Antibody swaps against tubulin-specific chaperone A

The target is tubulin-specific chaperone A from Chlorella: MSDEDKRSLKVKAGVVKRLRKELDMYAAEVATETAKVQQLRDAGADPHDIKYQENILAESSAMLPDTRQRLEEAFRELQGLVEELGDGLAGSEELVQAEEQIAAVQPLFA

The starting antibody Fv, with each chain numbered sequentially: VH: EVQLQESGPSLVKPSQTLSLTCSVTGDSISGKAWSWIRKFPGNKLEYMGYIDYEGLASYHPSLKSRISITRDTSKNQHYLQLSSVTTEDTATYYCANLRGEYWGEGTLVTVSA VL: DIVLTQSPATLSVTPGDSVSLSCRASQSVKSYLHWYQQKSHESPRLLIKYANLLMSGIPSRFSGSGSGTDFTLSINSVETEDFGMYFCQQSLKSISTFGGGTKLEIK

Structure prediction before any mutation:
Amino acid sequence: MSDEDKRSLKVKAGVVKRLRKELDMYAAEVATETAKVQQLRDAGADPHDIKYQENILAESSAMLPDTRQRLEEAFRELQGLVEELGDGLAGSEELVQAEEQIAAVQPLFA
Amino acid sequence: EVQLQESGPSLVKPSQTLSLTCSVTGDSISGKAWSWIRKFPGNKLEYMGYIDYEGLASYHPSLKSRISITRDTSKNQHYLQLSSVTTEDTATYYCANLRGEYWGEGTLVTVSA
Amino acid sequence: DIVLTQSPATLSVTPGDSVSLSCRASQSVKSYLHWYQQKSHESPRLLIKYANLLMSGIPSRFSGSGSGTDFTLSINSVETEDFGMYFCQQSLKSISTFGGGTKLEIK
Repeated sequence: MSDEDKRSLKVKAGVVKRLRKELDMYAAEVATETAKVQQLRDAGADPHDIKYQENILAESSAMLPDTRQRLEEAFRELQGLVEELGDGLAGSEELVQAEEQIAAVQPLFA
Repeated sequence: EVQLQESGPSLVKPSQTLSLTCSVTGDSISGKAWSWIRKFPGNKLEYMGYIDYEGLASYHPSLKSRISITRDTSKNQHYLQLSSVTTEDTATYYCANLRGEYWGEGTLVTVSA
Repeated sequence: DIVLTQSPATLSVTPGDSVSLSCRASQSVKSYLHWYQQKSHESPRLLIKYANLLMSGIPSRFSGSGSGTDFTLSINSVETEDFGMYFCQQSLKSISTFGGGTKLEIK
């Protein structure tokens, strides 16, 4: 029971940690591609080249809402598990890690 | 999950046209861009060209006179044609999405008399 | 064309070693430089986009750095699954080019 509960906390906290990194990665990718679109516009590049780069940016930008939604789902699941198991696992490494992930994500979802 | 699969002949004679198909599953090819890349013996990679979201192709300058990249959105496939092949066109041919995240398994095409 | 020169051509190491692979561009590609891994009989696998953005599912022992003309792929504590070919690619131009590759092999 306790080992299974610790493993479940570890797995769900890991999902949150991974999705946080993915969201940051897509955000940074979008920022880089936004800069390239602006550079092409400022240089007066061929409209076809600008539209091509705008579509690259749009593909990357579409990843943000999907990743954010998956992160929210994983975050809510982890919150629920910590609430269920917190008293029984107080002080455990797995609970501490789970609480750290919750604290890091909480500002995104109020 | 997006998957890409190349298909076509593994042996082509010099002066013939090499024709390959990339079949895409798990996503629509319409409104997205798709590339062809080849790897020569000796591990040299060459980006051959791409077809954009509107169906307009762009090609490597060295191939421009003999390459064609097209698509059929109803079959969810895109195609490579390379005319007037020589033994120097012997390579493994890959299709990929423009972002480079999804690649086909590759298909070895040998050009030999 | 923008030429990407990778060095060394071959790098022989023991698992646990940390290594750096170099990619030098013939002209500035700003941050539009990407890294791929290709193991024997496999398709290329995108590791890093835009010089330093690690792709989802790639181990954190991989990292990238550089801008302009000089770029580095670093592997901290090489593991046995890391052996294979590594290629850099520039996307400053929409028709991109690849480096000649670095073979990472067991010593």

All structures and binding effects here are computed rather than measured, so they may be mistaken.

Q: Does heavy-chain Ala33Glu + Leu56Ile + light-chain Leu92Val damage binding?

A: It does; predicted binding suffers badly. Beforehand, heavy-chain Ala33 grazes target Glu59, heavy-chain Leu56 rests on target His48, and the light-chain Leu92 backbone hydrogen-bonds to target Lys36. The variant cannot be placed reliably, so repulsion between the new glutamate and target Glu59 is only a possible cause.

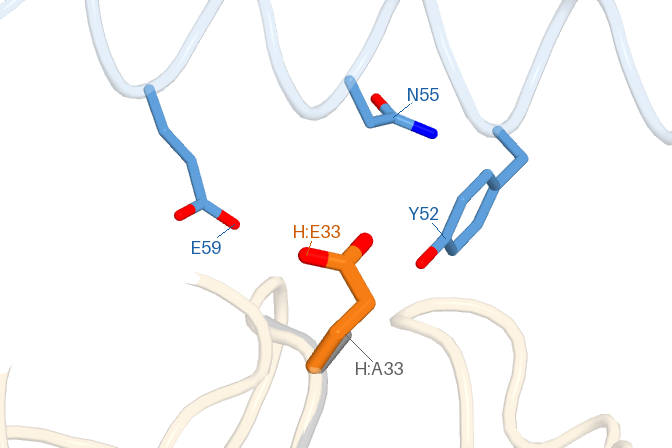
Heavy-chain Ala33Glu is overlaid on the earlier pose near target Tyr52, Asn55 and Glu59, with the old side chain gray, the new one orange and target residues blue. These views use one predicted model apiece and draw its polar contacts as dashes; the text follows the consensus of the predictions, so the two can differ.

Q: Which binds more tightly, the heavy-chain Gly31Glu + Leu56Ile variant or the current lead?

A: The current lead, still the starting design, is predicted to. Heavy-chain Gly31 has no lasting target contact, and the variant's pose is uncertain. Replacing a flexible glycine may strain the loop, or isoleucine, present in both variants so far, may fit poorly against target His48.

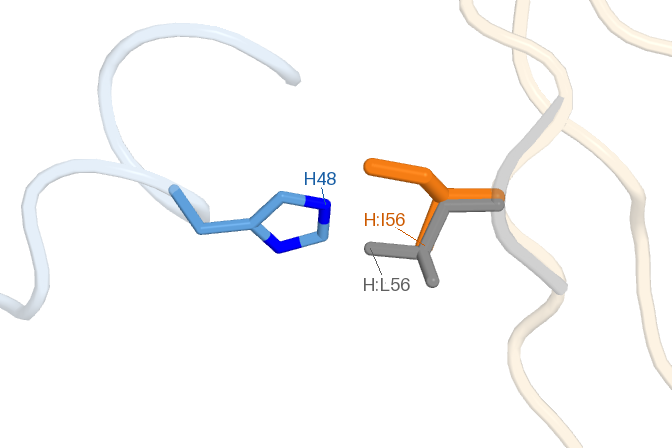
Heavy-chain Leu56Ile is overlaid on the earlier pose beside target His48.

Q: In what direction, if any, would heavy-chain Arg99Asp + light-chain Tyr50Asp move binding?

A: Sharply downward, by prediction. In the current lead, the arginine forms a salt bridge with target Glu29 and a hydrogen bond with target Ser60, while the tyrosine hydrogen-bonds to target Glu33. No dependable pose emerges, but this acidic surface probably repels the aspartates.

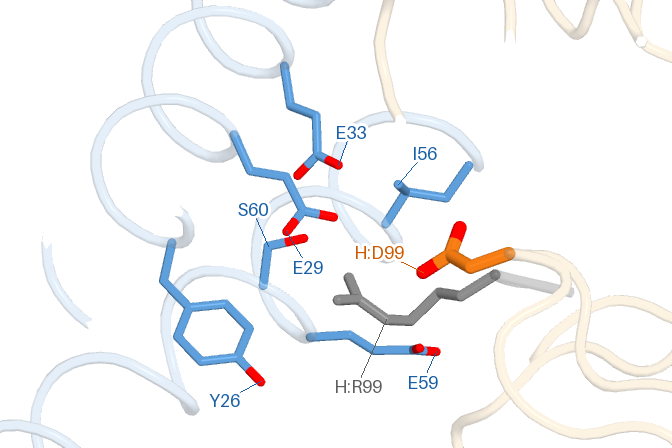
Heavy-chain Arg99Asp is overlaid on the earlier pose near target Glu29, Glu59 and Ser60.

Q: Is binding harmed by light-chain Leu92Asn + Ser94Thr + Ser96Gly?

A: It isn't; predicted binding improves, and this variant becomes the current lead. In CDR-L3, Asn92 keeps the backbone hydrogen bond to target Lys36 and adds one from its side chain. Light-chain Thr94 still rests on target Tyr52 and now hydrogen-bonds to target Asp49, while the glycine has no lasting contact. Salt bridges also appear from heavy-chain Asp52 to target Lys51 and from light-chain Lys49 to target Glu33. Better pairing with charged residues may explain the gain, though no swap earns the credit alone.

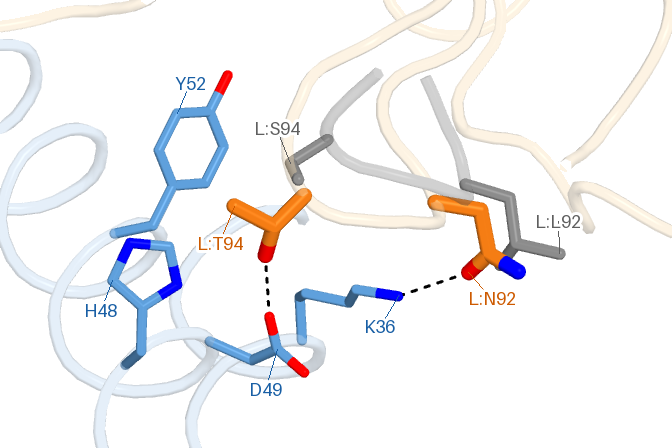
Light-chain Ser94Thr + Leu92Asn is shown with target Lys36, His48, Asp49 and Tyr52.

Q: Compare heavy-chain Lys32Thr + light-chain Tyr50Ile + Met55Phe with the current lead: which holds the target more tightly?

A: The current lead, by a wide predicted margin. The threonine gains a hydrogen bond to target Glu59, and the phenylalanine keeps methionine's contact with target Met25. However, isoleucine loses tyrosine's packing and hydrogen bond with target Glu33, which also loses its salt bridge to light-chain Lys49. Depriving that acid of its partners is a plausible cost.

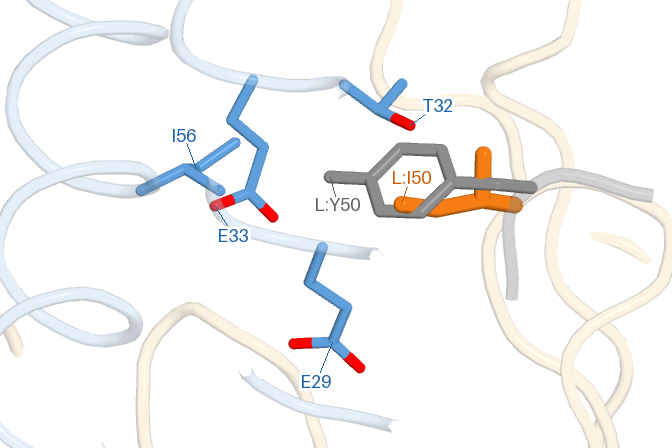
Light-chain Tyr50Ile is shown with target Glu29, Thr32 and Glu33.

Q: Which way, if at all, would heavy-chain Leu98Arg + light-chain Met55Glu shift binding?

A: Far downward, in the prediction. The leucine lies against target Tyr52 and Ile56, and the methionine against target Met25. Both swaps put charge into hydrophobic contacts, a likely penalty, although there is no trustworthy pose to confirm it.

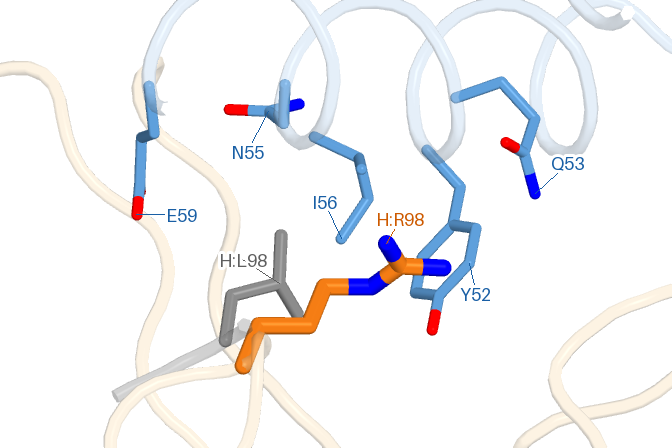
Heavy-chain Leu98Arg is overlaid on the earlier pose near target Tyr52, Ile56 and Glu59.

Q: Does heavy-chain Asp52His + light-chain Lys49Leu + Ser91Arg weaken binding?

A: It does; computed binding falls steeply. The histidine still touches target Lys51 and the leucine target Glu29, but the salt bridges to those residues and to target Glu33 vanish. The arginine only brushes target Lys36 and Tyr52. Packing seems a poor substitute for paired charges here.

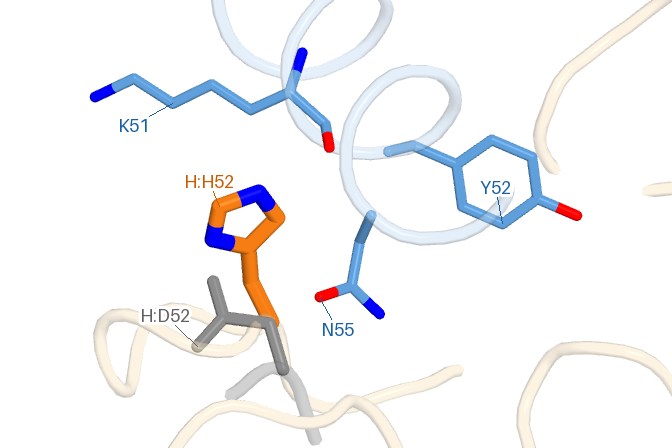
Heavy-chain Asp52His is shown with target Lys51, Tyr52 and Asn55.

Q: Which is the tighter binder, heavy-chain Leu56Met + light-chain Tyr50Phe or the current lead?

A: The current lead is predicted to be much tighter. The methionine gives up only a faint contact with target Lys51. Phenylalanine still covers target Glu29, Thr32 and Glu33, but lacks the hydroxyl that hydrogen-bonds to Glu33. That hydroxyl probably matters, although nearby light-chain packing is also lost and the methionine may contribute.

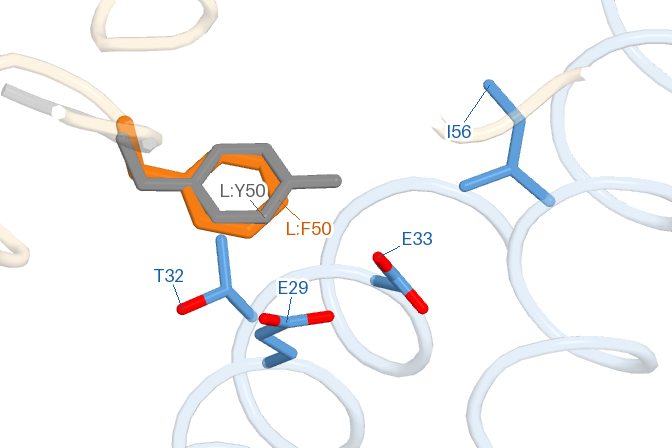
Light-chain Tyr50Phe is shown with target Glu29, Thr32 and Glu33.

Q: Where, if anywhere, would heavy-chain Trp34Val + light-chain Ser31Lys + Ile95Leu take binding?

A: Upward, by prediction, and these swaps are carried forward. The longer lysine lies against target Thr32, which serine hardly reaches. The other two positions make no lasting target contact before or after, so any effect is probably indirect. CDR-H3 also changes partners: heavy-chain Leu98 leaves target Tyr52 and Ile56, the heavy-chain Leu98 and Arg99 backbones hydrogen-bond to target Glu59, and heavy-chain Glu101 bonds to target Tyr26.

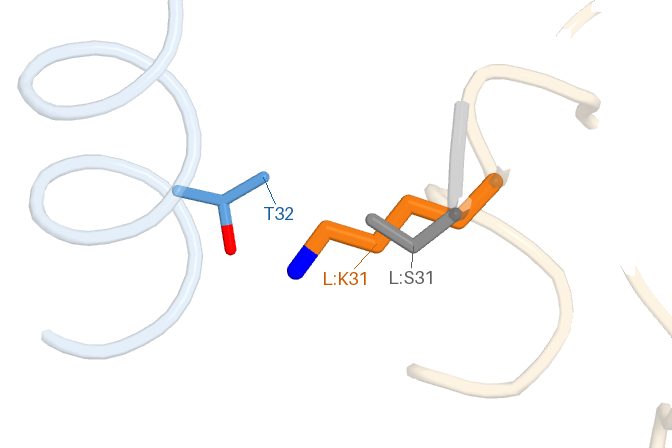
Light-chain Ser31Lys is shown beside target Thr32.

Q: Does heavy-chain Ile29Tyr + Tyr53Ala + light-chain Ser56Arg hurt binding?

A: It doesn't; predicted binding is about the same, and the current lead stays. Heavy-chain position 29 lets go of target Ala62, and position 53 loses its hydrogen bonds to target Asn55 and Glu59. The new arginine keeps contact with target Glu22 but approaches the like charge of target Arg70. Heavy-chain Leu98 returns to target Tyr52 and Ile56, perhaps offsetting the losses.

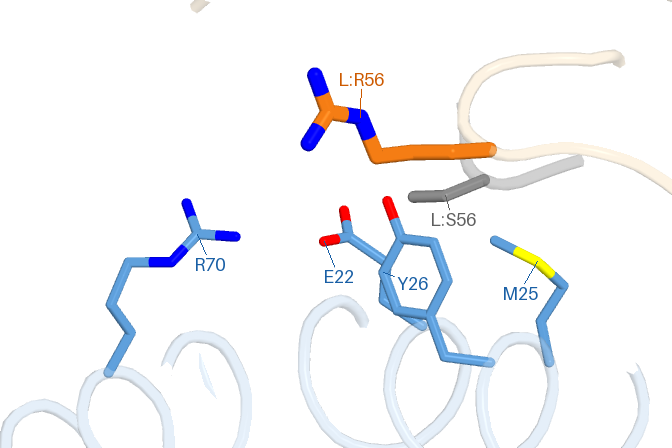
Light-chain Ser56Arg is shown with target Glu22, Met25, Tyr26 and Arg70.

Q: Set heavy-chain Leu98Tyr + Arg99Asn beside the current lead: which binds more tightly?

A: The current lead, and the computed gap is large. The variant has no reliable pose. Short, neutral asparagine cannot reproduce arginine's salt bridge to target Glu29, and tyrosine may be too bulky where leucine meets target Asn55.

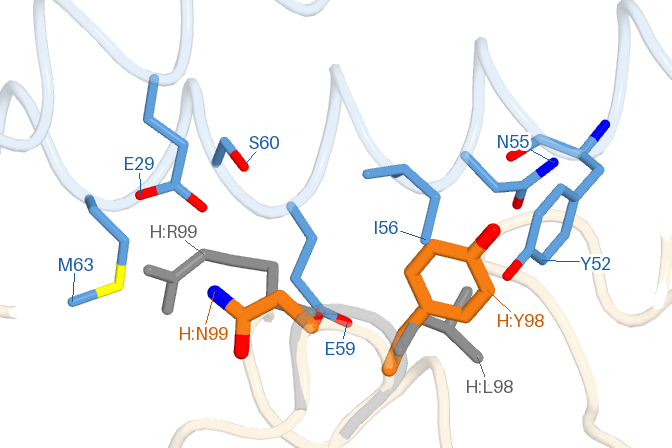
Heavy-chain Leu98Tyr + Arg99Asn is overlaid on the earlier pose near target Glu29, Asn55, Glu59 and Ser60.

Q: In what direction, if any, would heavy-chain Tyr53Arg + light-chain Ser91Asp move binding?

A: Upward, in the prediction, making this the current lead. The arginine trades tyrosine's hydrogen bonds to target Asn55 and Glu59 for a salt bridge with Glu59, while heavy-chain Tyr50 and Asp52 take over the bonding to target Asn55. The new aspartate keeps the backbone bond to target Lys36 and adds packing and a hydrogen bond with target Tyr52. Each side chain seems to find a complementary partner, and either could drive the gain.

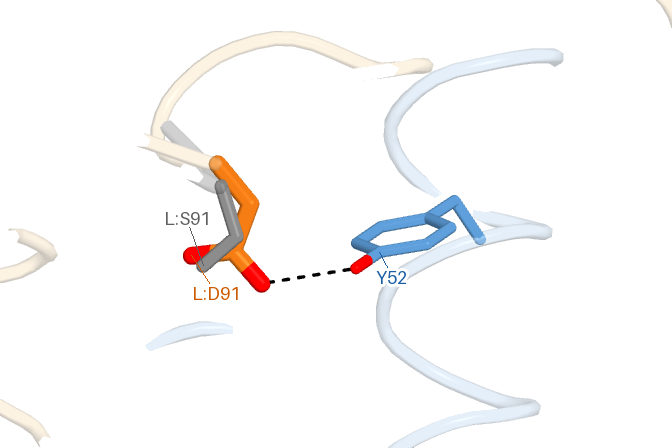
Light-chain Ser91Asp is shown beside target Tyr52.

Q: Does light-chain Tyr50Gln + Leu54Ile damage binding?

A: It does; modelled binding suffers. Glutamine preserves the hydrogen bond to target Glu33 and contact with target Thr32, but loses the ring's packing against target Glu29 and Glu33. The isoleucine, like leucine, only skims target Met25. Together with the phenylalanine variant, this suggests that light-chain position 50 needs both ring and hydroxyl.

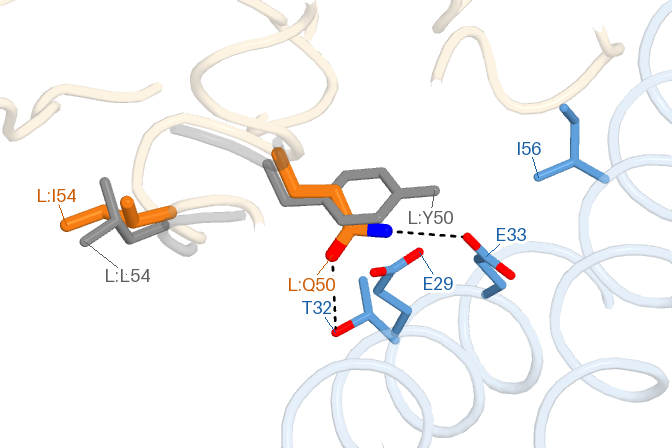
Light-chain Tyr50Gln + Leu54Ile is shown with target Glu29, Thr32 and Glu33.

Q: Which holds on more tightly, heavy-chain Ser30Arg + Arg99Asn + light-chain Tyr32Arg or the current lead?

A: The current lead, by far, according to the prediction. The asparagine loses arginine's hold on target Tyr26, Glu29, Glu59 and Ser60. Heavy-chain Arg30 reaches target Met63 but sits near target Arg70, and light-chain Arg32 lies against target Lys36. The lost anchor and the neighbouring positive charges may both count.

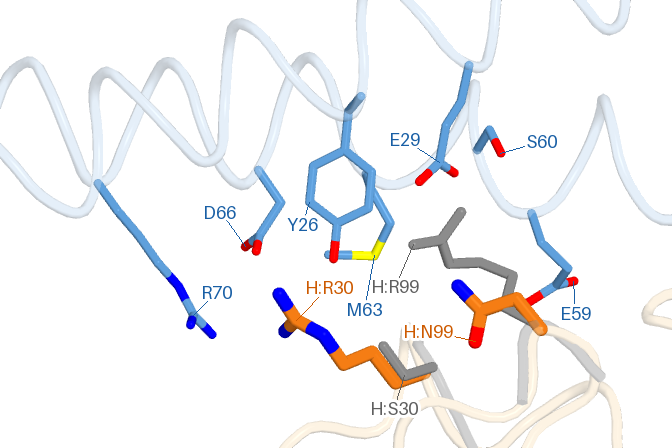
Heavy-chain Ser30Arg + Arg99Asn is shown with target Glu29, Ser60, Met63 and Arg70.

Q: Which way, if any, would heavy-chain Asp52Tyr + light-chain Tyr32Asn + Lys93Glu push binding?

A: Downward, as modelled. The new tyrosine spreads over target Lys51, Tyr52 and Asn55 but loses aspartate's hydrogen bond to Asn55, and the salt bridge from heavy-chain Arg53 to target Glu59 disappears. The asparagine scarcely reaches target Lys36, and light-chain position 93 remains at the fringe of target Asp49. The added bulk may unsettle the polar contacts of CDR-H2, even though new ones form.

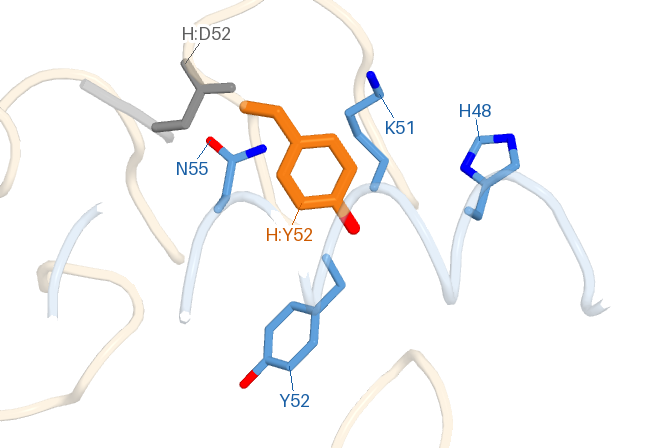
Heavy-chain Asp52Tyr is shown with target Lys51, Tyr52 and Asn55.

Q: Is binding weakened by heavy-chain Ser30Phe + Tyr50Leu?

A: It is; predicted binding drops. The phenylalanine gains packing against target Glu59 and Met63, and the leucine still touches target Tyr52. However, target Asn55 loses its hydrogen bonds to heavy-chain positions 50 and 52, which apparently outweighs the new contacts.

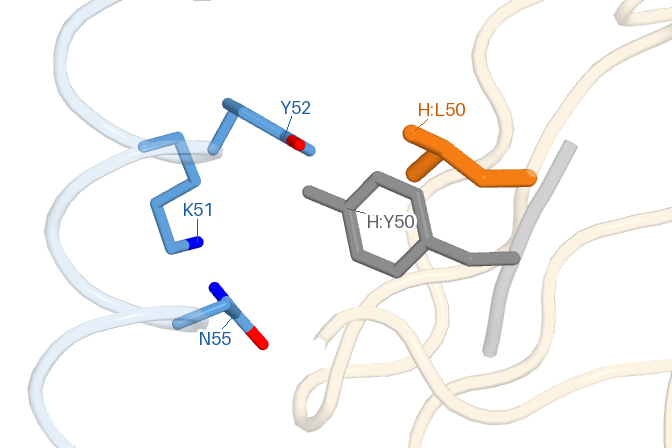
Heavy-chain Tyr50Leu is shown with target Lys51, Tyr52 and Asn55.

Q: How, if at all, would heavy-chain Tyr50Phe + light-chain Tyr50Asp + Thr94Gln move binding?

A: Steeply downward, by prediction. Phenylalanine loses the hydrogen bond to target Asn55. Aspartate keeps only the contact with target Thr32 and brings negative charge toward target Glu29 and Glu33. Glutamine retains a backbone bond to target Asp49 but loses threonine's close fit with target His48, Asp49 and Tyr52. Any of these could contribute, and the current lead stands.

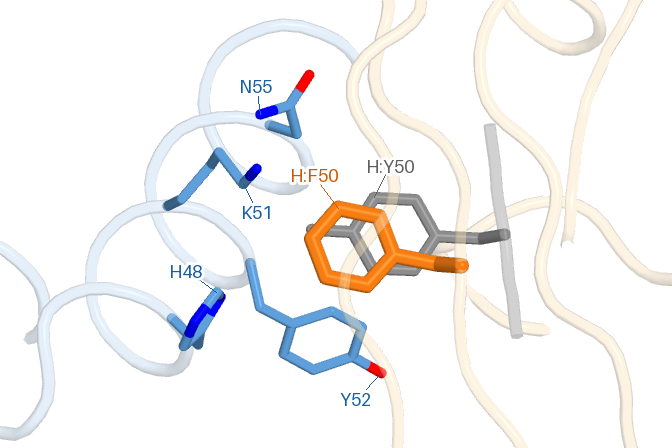
Heavy-chain Tyr50Phe is shown with target His48, Lys51, Tyr52 and Asn55.

The best design overall carries heavy-chain Trp34Val + Tyr53Arg and light-chain Ser31Lys + Ser91Asp + Leu92Asn + Ser94Thr + Ile95Leu + Ser96Gly. It is predicted to bind far better than the start, with a confidently modelled interface.

Its sequence is: VH: EVQLQESGPSLVKPSQTLSLTCSVTGDSISGKAVSWIRKFPGNKLEYMGYIDREGLASYHPSLKSRISITRDTSKNQHYLQLSSVTTEDTATYYCANLRGEYWGEGTLVTVSA VL: DIVLTQSPATLSVTPGDSVSLSCRASQSVKKYLHWYQQKSHESPRLLIKYANLLMSGIPSRFSGSGSGTDFTLSINSVETEDFGMYFCQQDNKTLGTFGGGTKLEIK

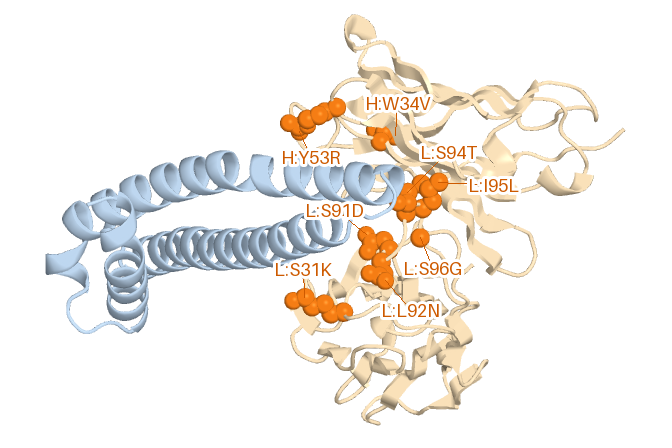
The final complex shows the target in pale blue and the binder in pale orange, with side chains that differ from the start as orange spheres.

The predictions favor a binder that matches the charges along this target's helices. The acidic patch at target Glu29 and Glu33 is best met by long, positive side chains, heavy-chain Arg99 and light-chain Lys49, together with the ring and hydroxyl of light-chain Tyr50. Target Glu59 pairs well with heavy-chain Arg53, although that position also tolerates alanine in one combination.

Around target Asp49, Tyr52 and Asn55, they favor side chains that both pack and hydrogen-bond: heavy-chain Tyr50 and Asp52, and light-chain Asp91 and Thr94. The CDR-L3 backbone holds target Lys36, while hydrophobic heavy-chain Leu98 and light-chain Met55 suit target Ile56 and Met25, respectively.

Because the swaps come in groups, each preference is an inference. On that basis, the predictions favor keeping new acids away from the target's glutamates, keeping charge out of the hydrophobic contacts, avoiding extra bulk at heavy-chain position 52 and light-chain positions 91 and 94, and leaving Tyr50 intact in both antibody chains.